Redesigning a nanobody against a bacterial DsrE family protein

The target, a bacterial DsrE family protein: MKKVAIFVHAGENELGRAVHGLLYAQEIHEAGGEVKLIFDGQGTLWIPRFEDPSHPMNPLYKKVKDLGVIEACEYCAGAFGAKEDIQKASIASVNEYEGHASIAKLISEDYQIITL

The starting nanobody, numbered sequentially along its chain: ELQLVESGGGLVQAGGSLTVSCAASGRTSDIFVMGWSRQAPGKERELVAGILRSGYKFYADTVKGRFTISRDNAKNTLYLQMNSLKPEDTAMYYCAAVRDRRDEPDKIYWGQGTQVTVSG

Here is the predicted structure of the unmutated complex.
């Protein structure tokens, strides 16, 4: 079974990179892989953007969210002001290393890392 | 500037079909995703279907199997074919687009809407 962790750092003007995070996570999950989709840095702002029901990507986002694979960096969500929105969306916040997801832990667990 | 103009709305009987169209003009080359939203009286606007530049299509559960989104790239026109229409599909239908540009933040461009009324 393949293990993949996808970090989305894409800024607000990089929709294509953020959307590819959703597409990769969906494809890997459908292929029977284990996937984590982690919104990190200013990428944490994509969660409130995609949660907007009027956003054109909302239906795809909801499909991926329902897979249970989406996480957000706790420190970064706070720093960029997305913390409440992420909590309201019931997205898991991760705080494994200095407020962030632990890259070393993922590597030690044999995750392949994709950064966007 | 990117502009979106909808057409094709009207009155249709329950169980019937209707196609609405959205013509895009202006800065169309960087459109990454287009979609159809709808807003019924007293309700929030909801995205019912979207299509990526690549042609990948996605739908809200409420319309899946009944609605088909498509795009004619030569005409820069987005379509929504609506079949098996129900009174609850009655709404103002809006075209939406988002561009993927480094000099522009994530911004939703909206048309003015076209009314679809399904009588039962």
């Amino acid at each position: 079974m393949k293990k993949v962790a996808i970090f989305v750092h894409a800024g607000e003007n990089e929709l294509g990179r953020a959307v590819h995070g959703l597409l990769y996570a969906q494809e890997i999950h459908e292929a029977g892989g284990e996937v984590k989709l982690i919104f990190d840095g200013q990428g944490t702002l994509w969660i409130p953007r995609f949660e907007d029901p009027s956003h054109p990507m909302n239906p795809l986002y909801k499909k991926v969210k329902d897979l249970g694979v989406i996480e957000a960096c706790e420190y970064c969500a706070g720093a960029f002001g997305a913390k409440e929105d992420i909590q309201k969306a019931s997205i898991a916040s991760v705080n494994e290393y200095e407020g962030h997801a632990s890259i070393a832990k993922l590597i030690s667990e044999d995750y392949q890392i994709i950064t966007l | 500037e990117l502009q979106l103009v909808e057409s094709g709305g009207g009155l249709v009987q329950a169980g019937g079909s209707l196609t609405v169209s959205c013509a895009a003009s202006g800065r169309t080359s960087d459109i990454f995703v287009m979609g159809w939203s709808r807003q019924a009286p007293g309700k929030e606007r909801e995205l019912v279907a979207g299509i990526l530049r690549s042609g990948y299509k996605f739908y809200a559960d409420t319309v899946k199997g009944r609605f088909t989104i498509s795009r004619d790239n030569a005409k820069n026109t987005l379509y929504l074919q609506m079949n098996s229409l129900k009174p609850e599909d009655t709404a103002m239908y809006y075209c939406a687009a988002v561009r993927d540009r480094r000099d522009e933040p994530d911004k939703i461009y909206w048309g003015q809407g076209t009314q679809v009324t399904v009588s039962g």

All structures and binding effects here were computed rather than measured, and would need confirming by experiment.

1. The binder was altered by p.Asp106Gly in CDR3. Asp106 had touched target Trp46 and Arg49 and hydrogen-bonded to His55 and, backbone to backbone, Glu12. The predicted grip loosened greatly. No reliable binding mode emerged; glycine probably sacrificed the side-chain contacts and made the loop floppier.

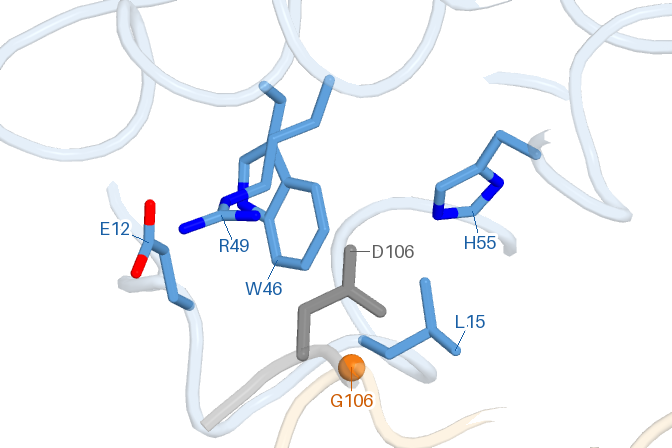
The p.Asp106Gly site, with the old side chain gray, the new residue orange, and target residues including Trp46, Arg49 and His55 blue. These views use one predicted model apiece and draw its polar contacts as dashes; the text follows the consensus of the predictions, so the two can differ.

2. The replacement p.Val33Met lengthened a CDR1 residue resting against target Pro56 and Met57. Against the incumbent, still the starting design, this mutant lost heavily on predicted affinity. It could not be placed with confidence, perhaps because methionine needed more room than the site offered.

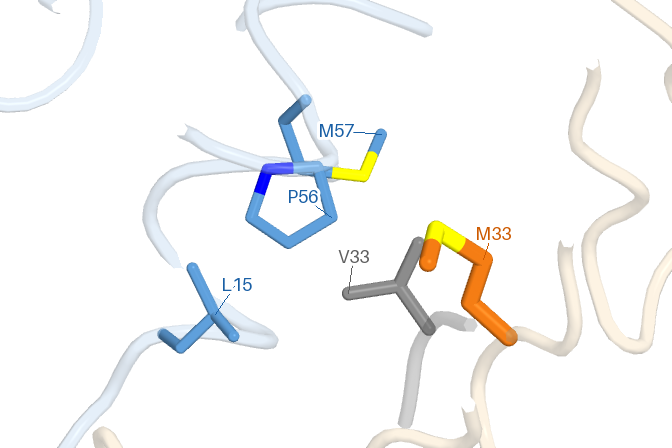
The p.Val33Met site with target Leu15, Pro56 and Met57.

3. In CDR2, p.Phe58Ile replaced a ring lying across target Pro56, Met57, Pro59 and Leu60. The prediction marked it as affinity-reducing. Its contacts were uncertain, but a branched side chain may cover this nonpolar patch less well than a flat ring.

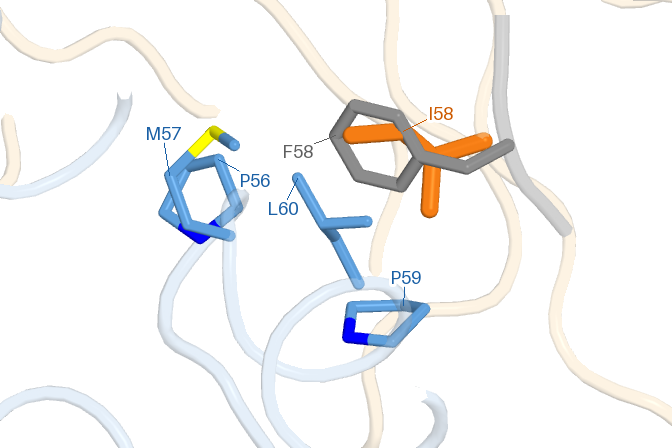
The p.Phe58Ile site with target Pro56, Met57, Pro59 and Leu60.

4. With p.Arg99Trp, CDR3 exchanged an arginine that only grazed target Leu15. This form was predicted to perform far worse than the incumbent. No dependable complex emerged, and the faint original contact did not explain the loss.

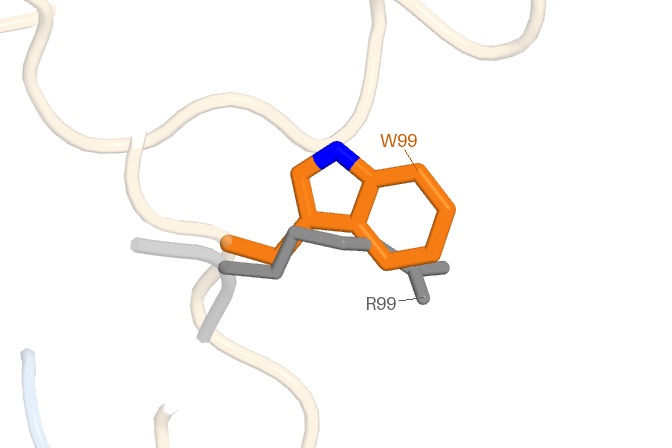
The p.Arg99Trp site, with no target residue close enough to draw.

5. The binder was altered by p.Asp106Glu, extending the acid that met target Glu12, Trp46, Arg49 and His55. Its predicted grip tightened, and it became the incumbent. Glu106 kept the hydrogen bonds and the Trp46 contact, and leaned on His55 instead of Arg49, while binder Arg45 gained contact with target Ser54. The extra reach may have seated the acid better.

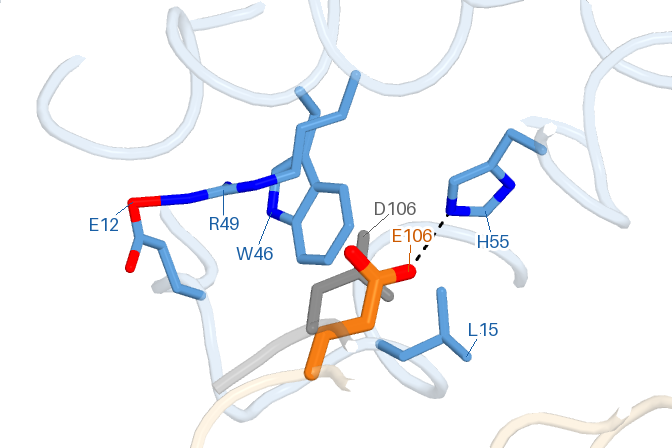
The p.Asp106Glu site with target Glu12, Trp46, Arg49 and His55.

6. The replacement p.Val98Ala trimmed a CDR3 side chain touching target Leu15 and Pro56. The mutant won on predicted affinity by a wide margin and displaced the incumbent. Ala98 only brushed Leu15, but binder Asp100 and Glu106 gained contact with that leucine, suggesting that less bulk let the loop settle closer.

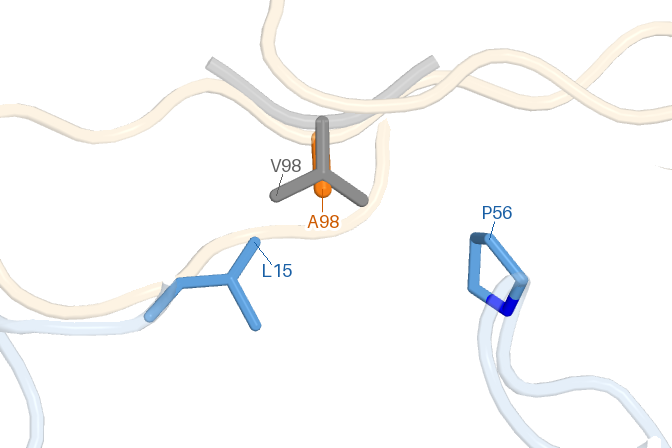
The p.Val98Ala site with target Leu15 and Pro56.

7. This mutant paired p.Phe58Thr with p.Ile108Val. Phe58 had covered target Pro56, Met57, Pro59 and Leu60, while Ile108 in CDR3 met His55 and Pro56. The pair was computed to be strongly affinity-reducing. Val108 kept its partners, whereas Thr58 lost Pro56 and Met57. That hinted at the missing ring, although neither replacement was tested alone.

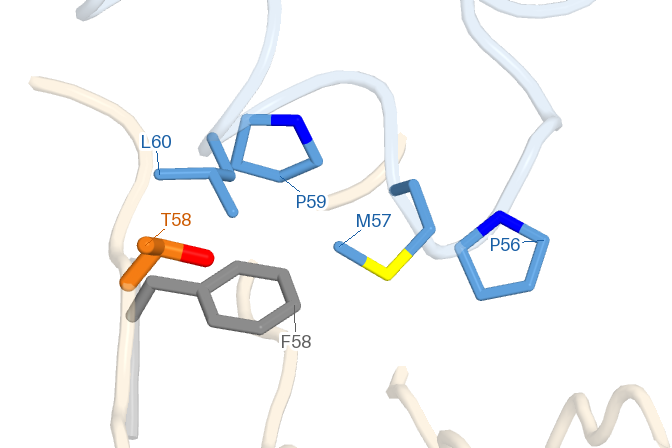
The p.Phe58Thr site with target Pro56, Met57, Pro59 and Leu60.

8. Together, p.Asp100Ala and p.Glu106Arg replaced two CDR3 acids. Asp100 had hydrogen-bonded to the target backbone at Leu15 and Gly16, and Glu106 had engaged Glu12, Leu15, Trp46 and His55. This form was predicted to bind far worse than the incumbent and found no convincing placement. Lost hydrogen bonds or repulsion from target Arg49 could have contributed.

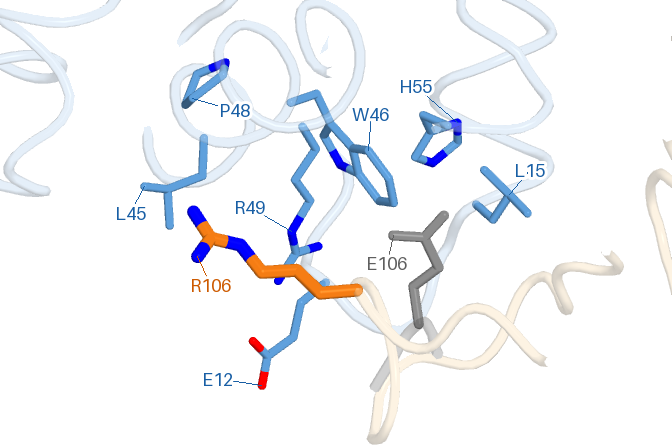
The p.Glu106Arg replacement laid onto the earlier design's pose, near target Trp46, Arg49 and His55.

9. The binder was altered by p.Arg102Lys and p.Glu104Asn in CDR3. The backbone of Arg102 had hydrogen-bonded to target Asn13, which Glu104 skimmed. The predicted grip loosened. That bond vanished, Asn104 made no lasting contact, and binder Asp100 and Glu106 lost their packing against target Leu15. Either replacement might have shifted the loop.

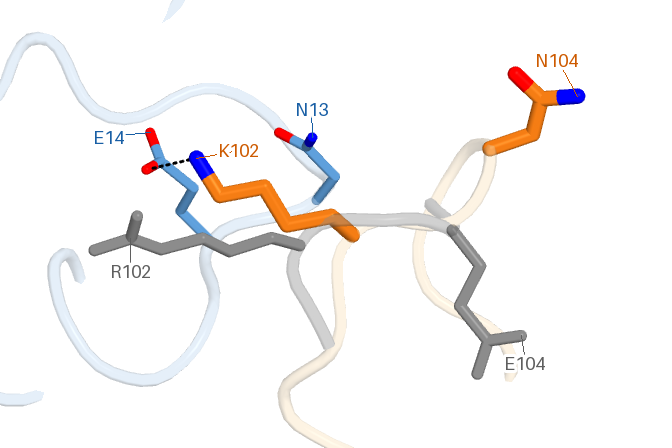
The p.Arg102Lys and p.Glu104Asn sites with target Asn13 and Glu14.

10. The replacement p.Glu106His exchanged the acid contacting target Glu12, Leu15, Trp46 and His55. Against the incumbent, the mutant lost badly on predicted affinity. Its binding mode was unresolved, but a largely neutral ring was probably a poor substitute for a carboxylate beside His55.

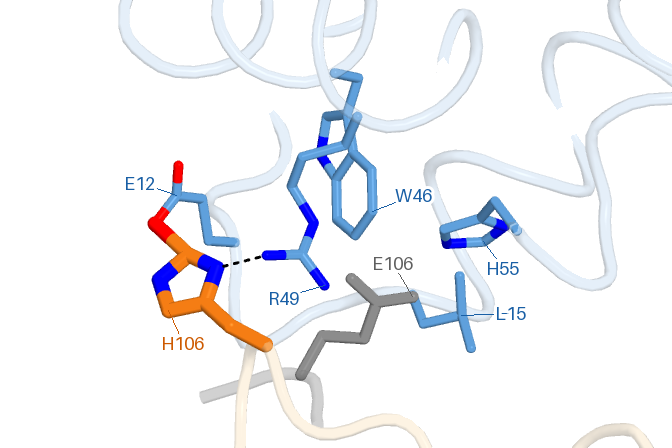
The p.Glu106His site with target Glu12, Trp46, Arg49 and His55.

11. In CDR2, p.Tyr59Phe removed the hydroxyl from a residue in glancing contact with target Pro59. The prediction was roughly affinity-neutral, and the incumbent stayed. Phe59 made the same faint contact, suggesting that the hydroxyl contributed little.

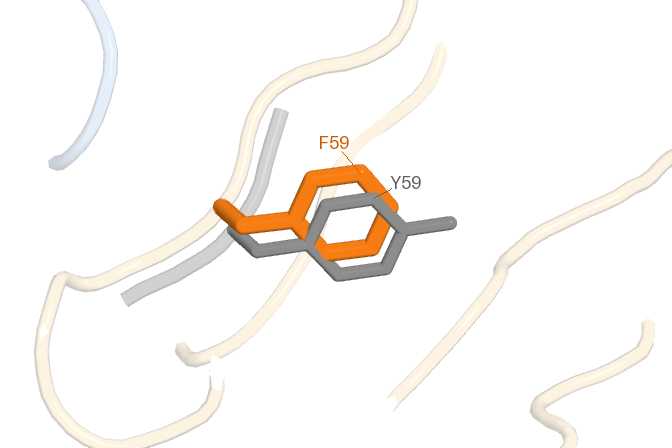
The p.Tyr59Phe site, with no target residue near enough to show.

12. This mutant combined p.Phe58Tyr with p.Arg99Tyr. Phe58 had spanned target Pro56, Met57, Pro59 and Leu60, and Arg99 had grazed Leu15. It was predicted to outperform the incumbent, and both replacements were kept. Tyr58 preserved the ring contacts and added a hydrogen bond to the Pro56 backbone, while Tyr99 remained marginal. Binder Arg102 gained packing against target Glu14, and binder Leu47 lost it with target Ser54. The new bond was a plausible contributor, though its effect was not isolated.

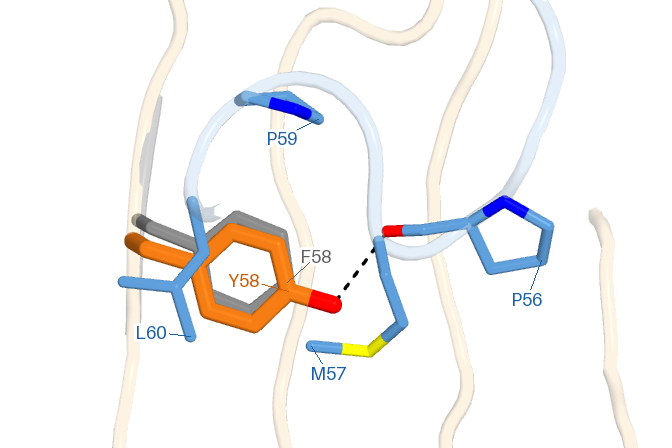
The p.Phe58Tyr site with target Pro56, Met57, Pro59 and Leu60.

13. The binder was altered by p.Lys57Thr, at a CDR2 position without persistent target contact. Its predicted grip stayed about the same, and the replacement was not kept. Threonine also stayed clear of the target, which likely explained the indifference.

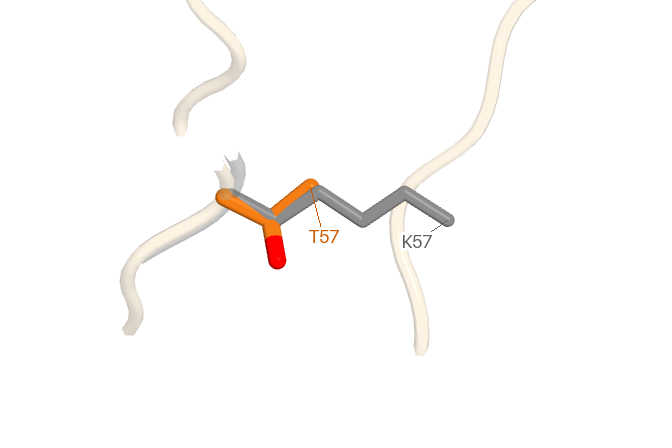
The p.Lys57Thr site, with no target residue within drawing range.

14. Here p.Tyr58Phe accompanied p.Ile108Glu. Tyr58 had covered the target's nonpolar patch and hydrogen-bonded to Pro56, while Ile108 lay against target His55 and Pro56. Against the incumbent, the mutant lost heavily on predicted affinity, with no trustworthy complex. Earlier designs had tolerated Phe58, so a charge against Pro56 was the likelier cause, although the lost hydroxyl may also have mattered.

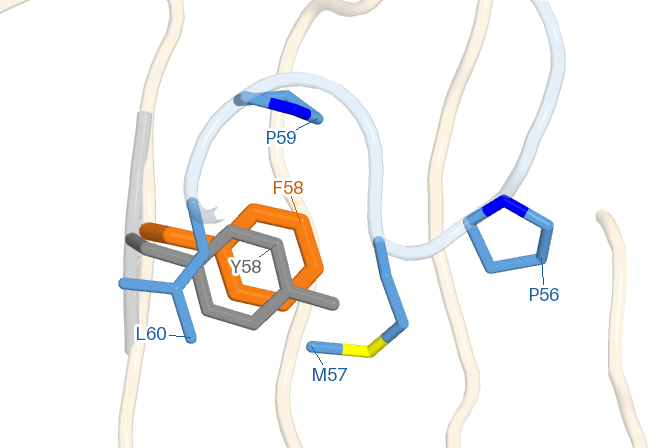
The p.Tyr58Phe replacement laid onto the earlier design's pose, with target Pro56, Met57, Pro59 and Leu60.

15. The replacement p.Glu106Tyr changed an acid that by now formed a salt bridge with target Arg49, besides contacting Glu12, Leu15, Trp46 and His55. It was computed to be sharply affinity-reducing. Tyr106 still hydrogen-bonded to His55, but its backbone bonded to target Asn13 instead of Glu12, and the Trp46 contact and salt bridge disappeared. Bulk apparently could not replace negative charge.

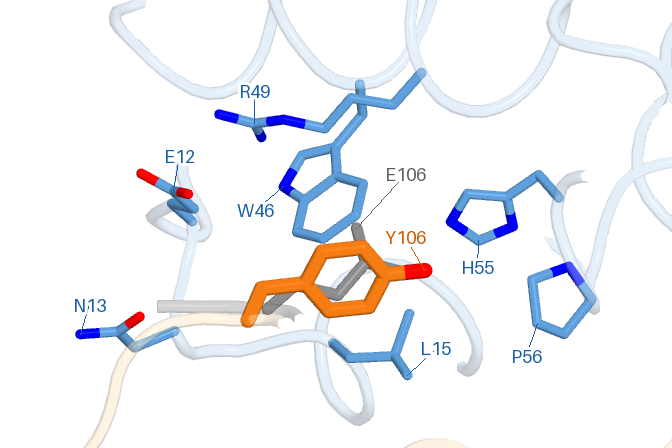
The p.Glu106Tyr site with target Glu12, Asn13, Trp46, Arg49 and His55.

16. In CDR2, p.Leu52Ile joined p.Tyr58Lys. Leu52 had touched target Met57, and Tyr58 had engaged Pro56, Met57, Pro59 and Leu60. This form was predicted to perform far worse than the incumbent. Ile52 retained Met57, and binder Leu47 regained target Ser54. Lys58 hydrogen-bonded to target Gln26 but abandoned Pro56 and Met57 and met target Lys63. Ring loss and neighbouring positive charges may have hurt, though p.Leu52Ile could not be ruled out.

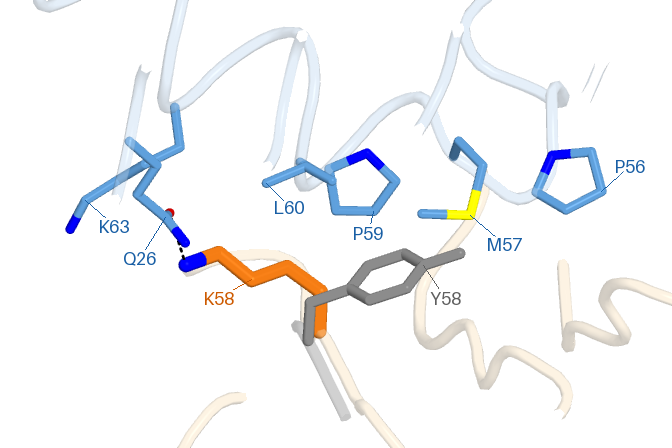
The p.Tyr58Lys site with target Gln26, Pro56, Met57, Pro59, Leu60 and Lys63.

The best design carried p.Phe58Tyr, p.Val98Ala, p.Arg99Tyr and p.Asp106Glu. Its interface was modelled with confidence, and it was predicted to bind far better than the starting nanobody.

Its sequence: ELQLVESGGGLVQAGGSLTVSCAASGRTSDIFVMGWSRQAPGKERELVAGILRSGYKYYADTVKGRFTISRDNAKNTLYLQMNSLKPEDTAMYYCAAAYDRRDEPEKIYWGQGTQVTVSG

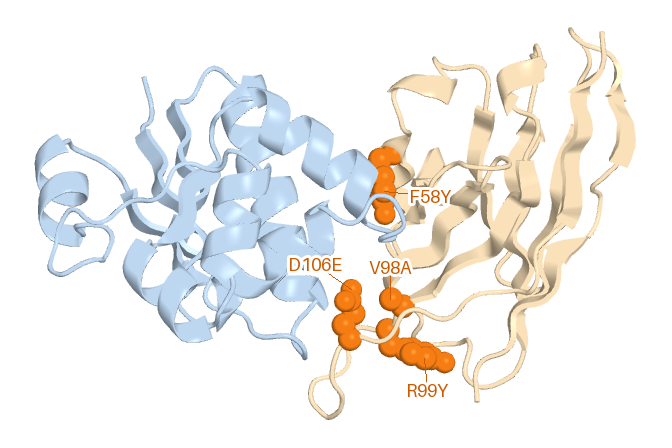
The final complex, with the target pale blue, the binder pale orange, and side chains that differ from the start as orange spheres.

For this target, the predictions favored an acid at binder position 106, preferably glutamate, within reach of target Trp46, Arg49 and His55. They also favored an aromatic ring at 58 over target Pro56, Met57, Pro59 and Leu60, where tyrosine could add a hydrogen bond. Compact side chains suited the nearby positions: alanine at 98 and valine at 33.

The best model also used binder Asp100 and Arg102 for polar contacts along target residues 13 to 16, and nonpolar Leu52 and Ile108 against target residues 55 to 57, although these were only changed in pairs. Binder Phe32, Arg45, Leu47, Tyr56 and Trp110 completed the interface but were never varied. The predictions argued against losing the acid at 106 or the ring at 58, against methionine at 33 or tryptophan at 99, and, less certainly, against an acid at 108.